Designing a minibinder against a Nitrososphaerota JAB domain protein

A helical asparagine stood at the centre of the binding site, offering hydrogen bonds through both its side chain and its backbone. Beside it lay a small hydrophobic patch of valine and leucine, and beyond that, loops bearing arginines. The target was a JAB domain-containing protein from Nitrososphaerota, possibly one domain of the full protein, and the binder was an 89-residue miniprotein.

Target sequence: MRRVVFKKDVLVGLLEISRNLHPREAIVLLRGKEVGQDIILEEVLLAPASIYGEGFSGFRLDMLSMDFSLVGVAHSHPSGIPVPSVEDLNNMIGRVLVIVAAPYSGEDCVVAYNSRGERLQVVVESSGG

Starting binder sequence: MKEIEKNEDVLKVLDILKDILKDFEVLSARKNPSMDSKEGFLVRIFVRKKKDVSFKDVKKESKEILKKRGYDMEMFPEGDLALFIVEKQ

Folding the sequences together gives this model.
């Protein structure tokens, strides 16, 4: 079974970014790696507005070929609906789409989807031992 | 790119679906990575209705046509919009 593994600071960062931008939608890039059937999310990257604007669609495949650690994208949903829109799925970068739904209160507000639009299991990992 | 990626895999899928796609405005067609695909990619085709058609019927017909050519597909309708997700088996 495919799993999306959030490092704790990545999860907390996504929730904070989403809350700070509410009611505006947050769109961020996700850096990480694929290990077996797991996608490990290691960093949140804030992208310049030009990536989300005119140049975004024109460089999607080139970006993936140049940076294999860029594994996905996260969107916040101020509506609280944890389901991607058709536009969210159409504009996916990488292999995972993460939805962070209002009220952004914890891991229960986070859902992940693969590039086929199928829901993935979400796991939160502690960084400490 | 203007909306339709000039890629052999994308153009092939558009050609397979050409009769179905006559009822739609194609807003974009792209090739994307896929973790679960045999070939590591899928084709996304984003469309808007030009006619009052049943997305249930379109999905059924599209699946049948694509299956004969060795493709799986899924479709996500939303209002007058739909996203086709197509990948080779």
């Amino acid at each position: 079974m495919r799993r999306v593994v959030f490092k704790k600071d990545v999860l907390v960062g996504l929730l904070e970014i989403s809350r700070n931008l509410h009611p505006r939608e947050a769109i961020v890039l996700l850096r990480g790696k694929e290990v077996g059937q797991d996608i490990i999310l290691e960093e949140v990257l804030l992208a310049p507005a030009s990536i989300y604007g005119e140049g975004f669609s024109g460089f999607r495949l080139d970006m993936l070929s140049m940076d294999f650690s860029l594994v996905g994208v996260a969107h916040s949903h101020p509506s609280g609906i944890p389901v991607p829109s058709v536009e969210d799925l159409n504009n996916m970068i990488g292999r995972v789409l993460v939805i962070v739904a209002a009220p952004y209160s914890g891991e229960d507000c986070v859902v992940a989807y693969n590039s086929r639009g199928e829901r993935l299991q979400v796991v939160v990992e502690s960084s400490g031992g | 790119m203007k909306e339709i990626e000039k890629n052999e895999d994308v153009l092939k899928v558009l050609d397979i679906l050409k009769d179905i796609l006559k009822d739609f405005e194609v807003l974009s067609a792209r090739k994307n990575p896929s973790m679960d695909s045999k070939e590591g990619f899928l084709v996304r085709i984003f469309v808007r209705k030009k006619k009052d058609v049943s997305f249930k019927d379109v999905k059924k017909e599209s699946k049948e046509i694509l299956k004969k050519r060795g493709y799986d597909m899924e479709m996500f309708p939303e209002g007058d919009l739909a996203l086709f997700i197509v990948e080779k088996q």

The starting binder laid its β-sheet against this asparagine, target N90. Binder S28 and R30 hydrogen-bonded to it, while binder R44 bonded to the backbone of target L89 and S115. Binder F46, F76, E78, L81 and L83 covered the patch around target V86 and L89. The target's loop arginines also had partners: R2 and R116 formed salt bridges with binder D36 and E87, respectively, and R95 lay against binder M35.

All structures and outcomes described here were computed predictions, with no measured affinities behind them. A script chose the replacements, and each mutant was compared with its parent, the best design up to that point.

1. The mutant D36Q, R44L, E61D ranked lower than the starting design and could not be placed reliably on the target. Glutamine lacked the charge that had paired binder D36 with target R2, and a leucine side chain could not donate hydrogen bonds to the backbone of target L89 and S115. Either loss might have mattered. Binder position 61, on the second helix, had made no lasting contact.

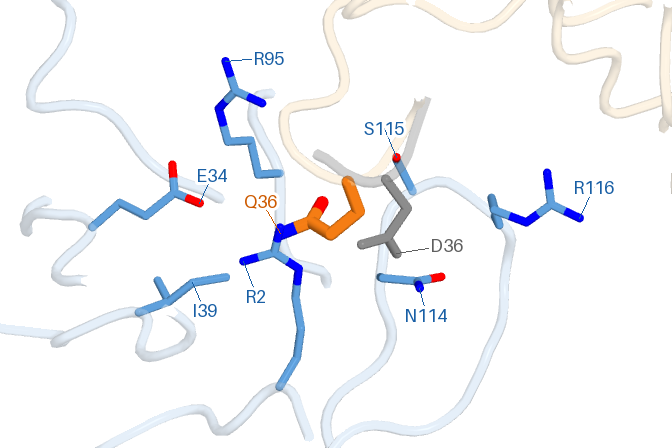
D36Q is overlaid on the parent's pose near target R2, R95 and S115, with the old side chain gray, the new one orange and target residues blue. Here and below, any dashes link polar atoms that lie close in one sampled model; some don't hold up in repeat predictions, and the text doesn't count them.

2. S28K, R44F and E78M were together predicted to destabilize the complex. The binding geometry became uncertain, leaving only the parent's contacts as clues. A long lysine replaced the serine bonded to target N90, methionine replaced the glutamate against target S85 and V86, and binder position 44 again lost its hydrogen-bond donor, a plausible common cause with the first mutant.

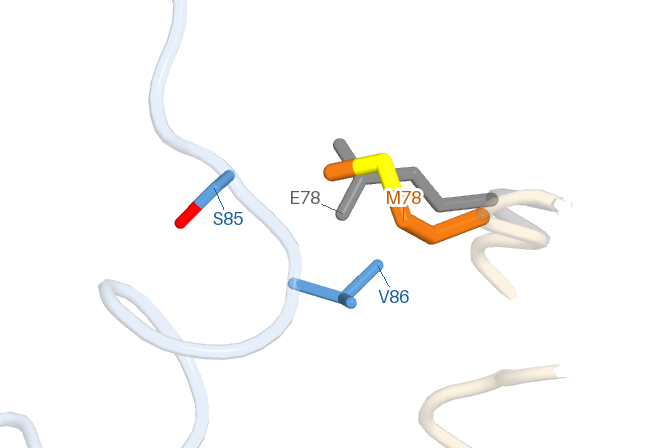
E78M is superimposed on the parent's pose beside target S85 and V86.

3. With R30K, M35L and E87I, the binder came out behind in the prediction, and no dependable complex emerged. Isoleucine could not keep the salt bridge to target R116. The milder replacements may also have cost something, since lysine offered fewer donors than arginine to target N90 and N91, and leucine had less reach than methionine toward target R95.

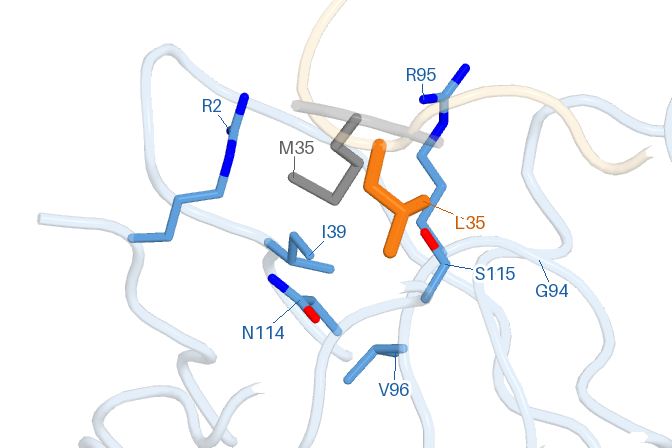
M35L is laid onto the parent's pose among target R2, I39 and R95.

4. The combination R44K, I85V, E87D was predicted to bind better and became the parent. Each replacement preserved its chemical class in a smaller side chain. Binder K44 still bonded to the backbone of target L89, binder D87 kept the salt bridge to target R116, and binder V85 only grazed target S115 and R116. Binder D36 also gained packing against target N114 and hydrogen bonds to target S115. The smaller side chains may have let the binder's loop settle closer, although their separate effects were unresolved.

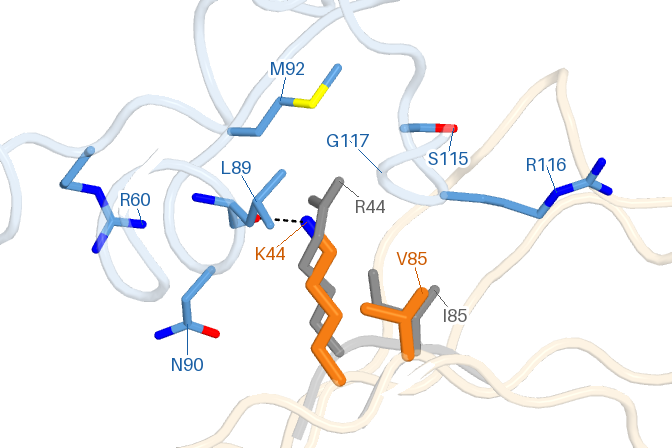
R44K and I85V are shown with target L89, N90, S115 and R116.

5. M35R, F76I and D87W gave a predicted loss, with no well-defined binding mode. Charge offered one explanation: a new arginine stood where methionine had touched target R95, while tryptophan removed the acidic partner of target R116. Isoleucine also lacked the broad ring with which binder F76 had covered target L89 and G117.

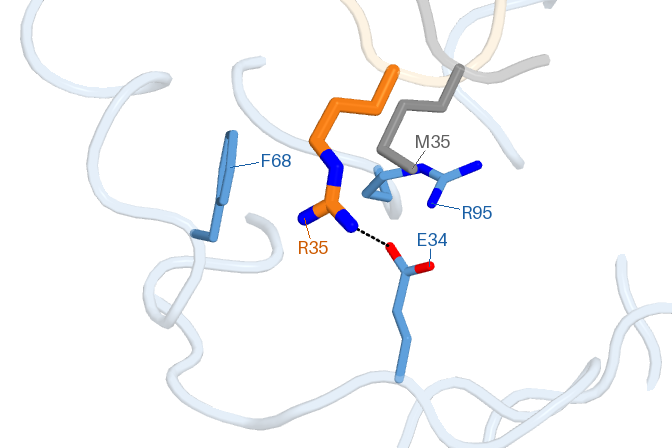
M35R appears with target E34, F68 and R95.

6. The mutant R30G, S34E, V85K ranked far lower, and its position on the target was unresolved. In the parent, binder R30 had bonded to the backbone of target N90, and binder S34 to target S115. Both side chains were replaced, and lysine at binder position 85 brought positive charge near target R116. Glycine, a poor strand former, may additionally have weakened the sheet.

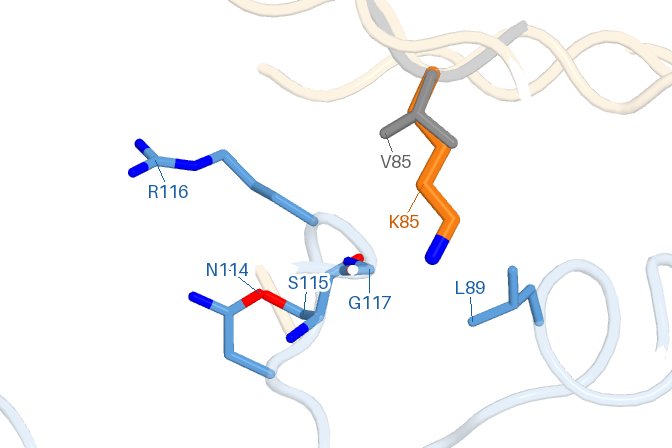
V85K is overlaid on the parent's pose near target S115, R116 and G117.

7. R30W, F46A and D87E left the ranking about the same and were not carried forward. Binder W30 packed against target L61 and bonded to target N90, which also gained a hydrogen bond from binder S28. Binder A46 gave up the packing on target V86 and scarcely reached target N90, while binder E87 kept the salt bridge to target R116. New contacts may have offset the missing phenyl ring.

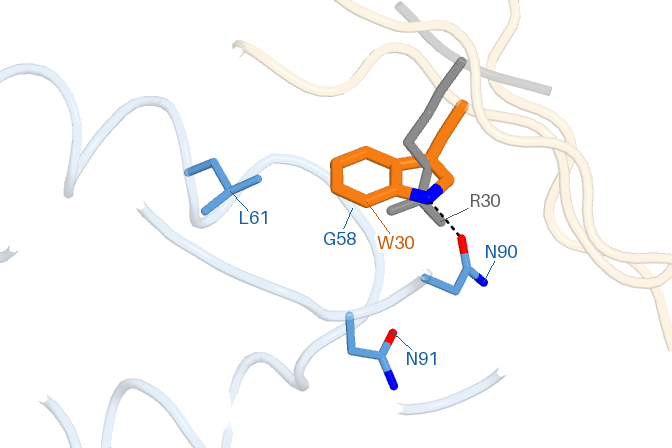
R30W is drawn with target G58, L61, N90 and N91.

8. A large predicted loss followed M35F, L42I and L83S, and the model gave no trustworthy arrangement. Binder L83 had rested on target V86, L89 and N90, so a small polar serine probably left that patch poorly covered. The other replacements stayed hydrophobic but changed the shapes facing target R95, S115 and R116, and could have contributed.

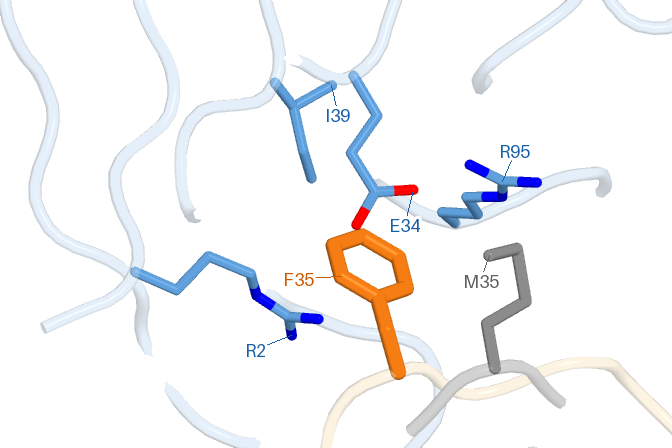
M35F is shown among target R2, E34, I39 and R95.

9. The pair L42G and D87Y was predicted to bind worse. Glycine lost the leucine's packing against target S115 and R116, and tyrosine lay against target R116 without forming a salt bridge. The binder shifted, and its D36 lost contact with target N114 and the backbone of target S115. The hold on this target loop thus appeared to depend on several neighbours acting together.

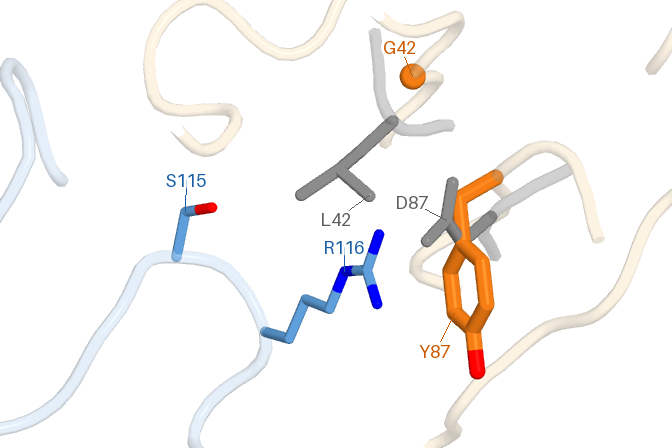
D87Y and L42G appear beside target S115 and R116.

10. S28L, L42F and D87Q were predicted to destabilize the complex greatly, leaving no reliable placement. Glutamine remained polar but could not balance the charge of target R116. Phenylalanine may have crowded target S115 and R116, and leucine added nonpolar bulk where serine had only brushed target N90.

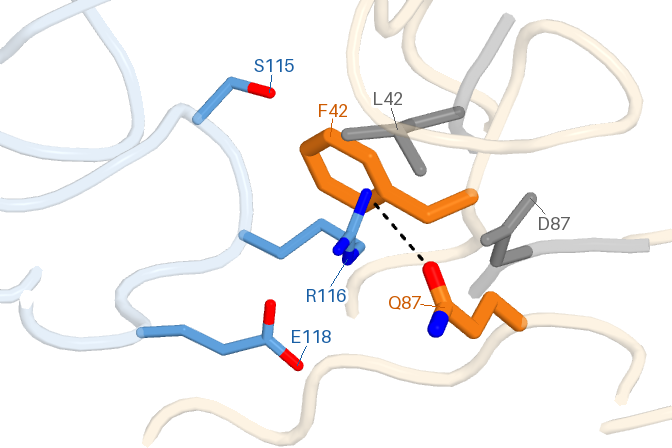
L42F and D87Q are drawn with target S115, R116 and E118.

11. The mutant L81M, L83V came out far behind in the prediction, with its binding mode undetermined. Both leucines had touched target V86, and binder L83 had also reached target L89 and N90. Because both new residues were hydrophobic, the result suggested that this patch required a particular shape as well. Valine may have been too short, or methionine too flexible.

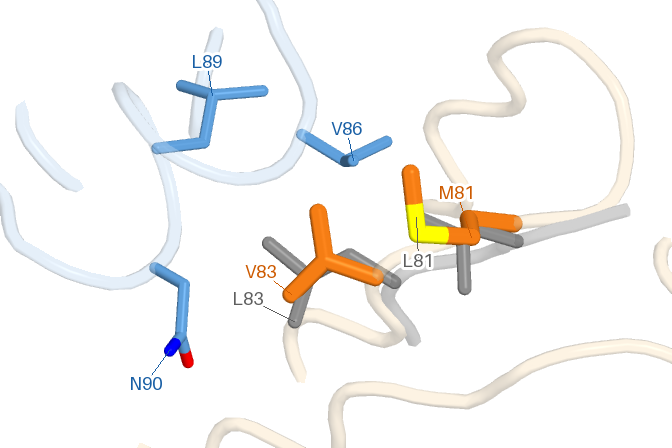
L83V and L81M are shown facing target V86, L89 and N90.

12. With D36Y and F46L, the design ranked lower and yielded no convincing complex. Binder D36 had paired with target R2 and bonded to target S115, a polar arrangement that a bulky, neutral tyrosine was unlikely to preserve. Leucine may have covered target V86 and N90 less well, but the tolerance of alanine at binder position 46 in mutant 7 pointed tentatively toward D36Y.

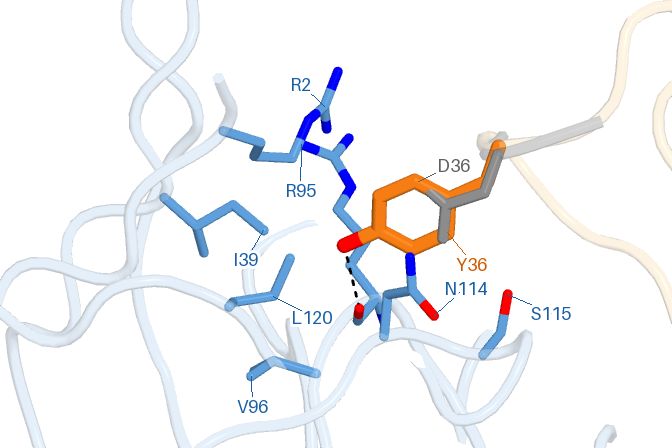
D36Y appears among target R2, R95, N114 and S115.

13. M35N, L42W and L83H were predicted to make binding much worse, and the new contacts could not be assigned. Histidine put a polar ring where leucine had met target V86 and L89, and asparagine shortened the side chain that had lain on target R95. Tryptophan was perhaps too large for the space beside target S115 and R116.

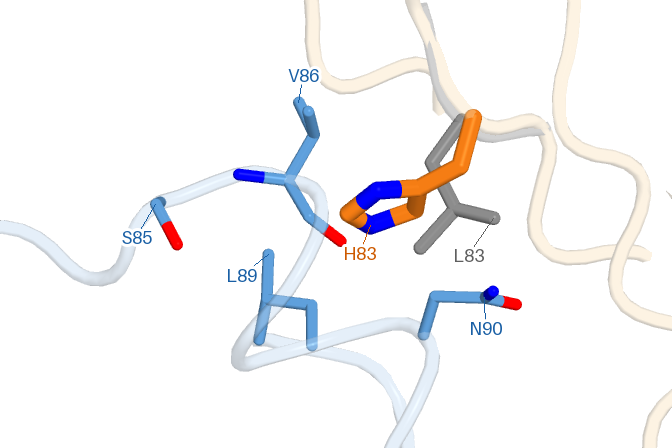
L83H is superimposed on the parent's pose beside target V86, L89 and N90.

14. The pair K44R and E78I ranked far lower, without a settled orientation. Arginine at binder position 44 had bonded to the target backbone in the starting design, so suspicion fell more on E78I, although it was not tested alone. Binder E78 had packed against target S85 and V86 and bonded to the latter's backbone, something an isoleucine side chain could not do.

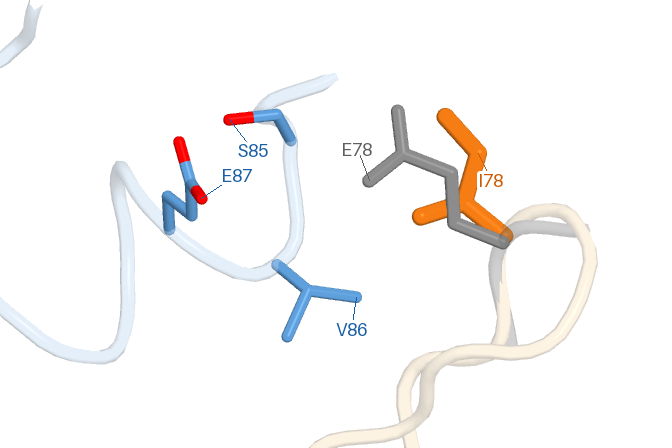
E78I is drawn with target S85, V86 and E87.

15. D36E, K59E and E74N produced a large predicted gain, and this mutant became the parent. Binder E74 had made no persistent contact, whereas N74 bonded to target E118 and the backbone of target R116. An amide can donate hydrogen bonds, and it may also have relieved repulsion from target E118. Binder E36 kept the salt bridge to target R2 and the packing on target N114 and R116, but lost the bonds to target S115. Binder E59 made no lasting contact. E74N offered the clearest explanation, though its share was not isolated.

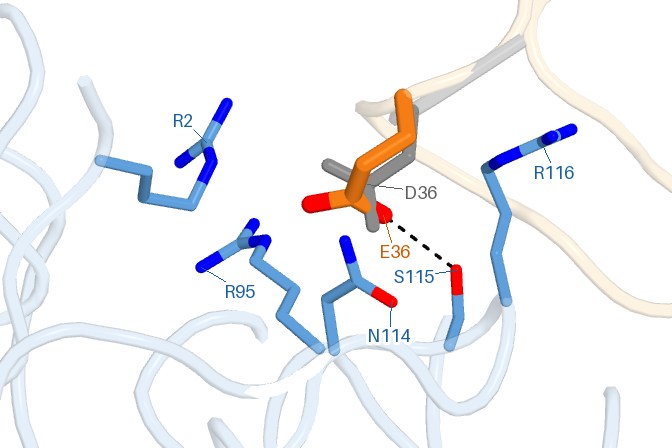
D36E is shown with target R2, R95, N114, S115 and R116.

16. The mutant K44I, F46A, D72Y was predicted to bind far worse and could not be positioned with confidence. It removed the amine bonded to the backbone of target L89, the ring over target V86 and N90, and an acid that in the new parent formed a salt bridge with target R116. F46A had been tolerated alongside R30W, so the lost polar contacts, or the absence of that tryptophan, may have made the difference.

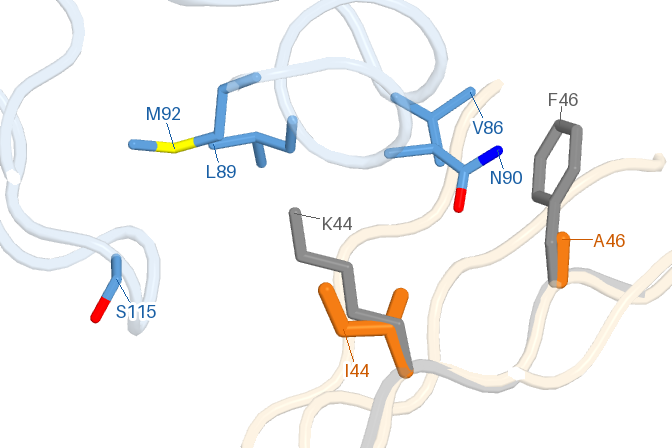
K44I and F46A are laid onto the parent's pose near target V86, L89 and N90.

17. S37A and L42V came out about level with the parent, which was retained. Both new side chains only skimmed the target loop around R116. Binder P33 gained packing against target G94 and R95 and a backbone hydrogen bond to target S115, while binder K44 lost its packing on target N90. These changes apparently cancelled.

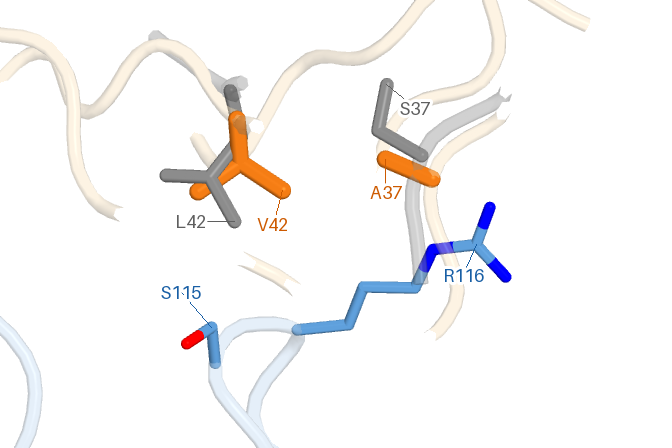
L42V and S37A appear next to target S115 and R116.

18. M35R with K44Y brought a large predicted loss, and the modelled complex was unreliable. Arginine again risked repulsion from target R95. Tyrosine could donate a hydrogen bond, but its rigid ring probably could not deliver it to the backbone of target L89 as the flexible lysine had.

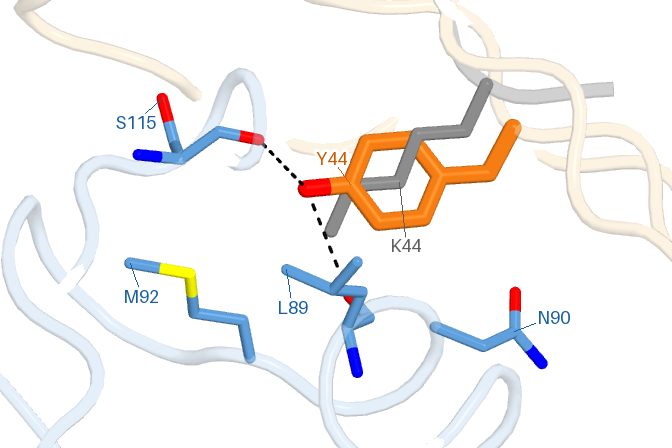
K44Y is drawn with target L89, N90, M92 and S115.

19. L42V and M75F were predicted to stabilize the complex, and both were kept. As in mutant 17, binder V42 only brushed target S115 and R116, binder P33 gained packing on target G94 and R95, and binder K44 lost its packing on target N90. Binder S28 gained a hydrogen bond to target N90, while binder S34 lost one to target S115. The comparison suggested a benefit from M75F or a cost from the earlier S37A. Binder F75 made no consistent target contact, so the contacts did not fully explain the gain.

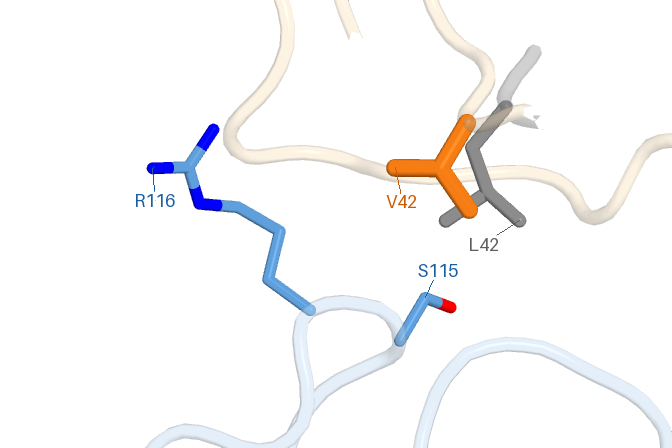
L42V is shown beside target S115 and R116.

Mutant 19 was the best design overall, ranking far higher than the start with a confidently predicted interface. It carried D36E, L42V, R44K, K59E, E74N, M75F, I85V and E87D.

Final binder sequence: MKEIEKNEDVLKVLDILKDILKDFEVLSARKNPSMESKEGFVVKIFVRKKKDVSFKDVEKESKEILKKRGYDMNFFPEGDLALFVVDKQ

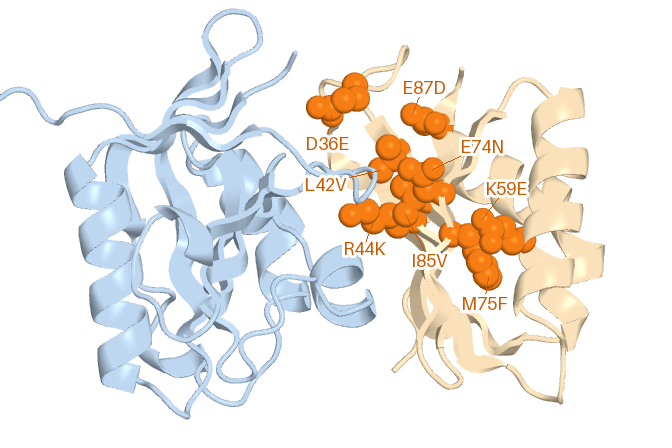
The whole final complex is shown with the target pale blue, the binder pale orange and the side chains that differ from the start as orange spheres.

Because replacements always came in groups, the preferences of single positions remained inferences. Over target V86, L89 and N90, the predictions favored a closely fitting hydrophobic surface of binder F76, L81 and L83, and every mutant that altered L83 fell far behind. Around this patch they favored side chains able to bond to the target backbone: lysine at binder position 44, where arginine had also served, and glutamate at 78. Binder R30 and F46 contributed contacts but could be exchanged together for tryptophan and alanine in one mutant.

At the target's loops, the predictions favored acids at binder position 36, facing target R2, and at binder positions 72 and 87, facing target R116. They also favored a flexible methionine at binder position 35 against target R95, a neutral amide at binder position 74 near target E118, and modest aliphatic side chains, such as valine, at binder positions 42 and 85. The changes they disfavored in the binder were neutralizing those acids, adding positive charge beside the target's arginines, placing glycine or an aromatic ring at 42, placing a hydrophobic or aromatic residue at 44, and shortening the leucine at 83 or making it polar.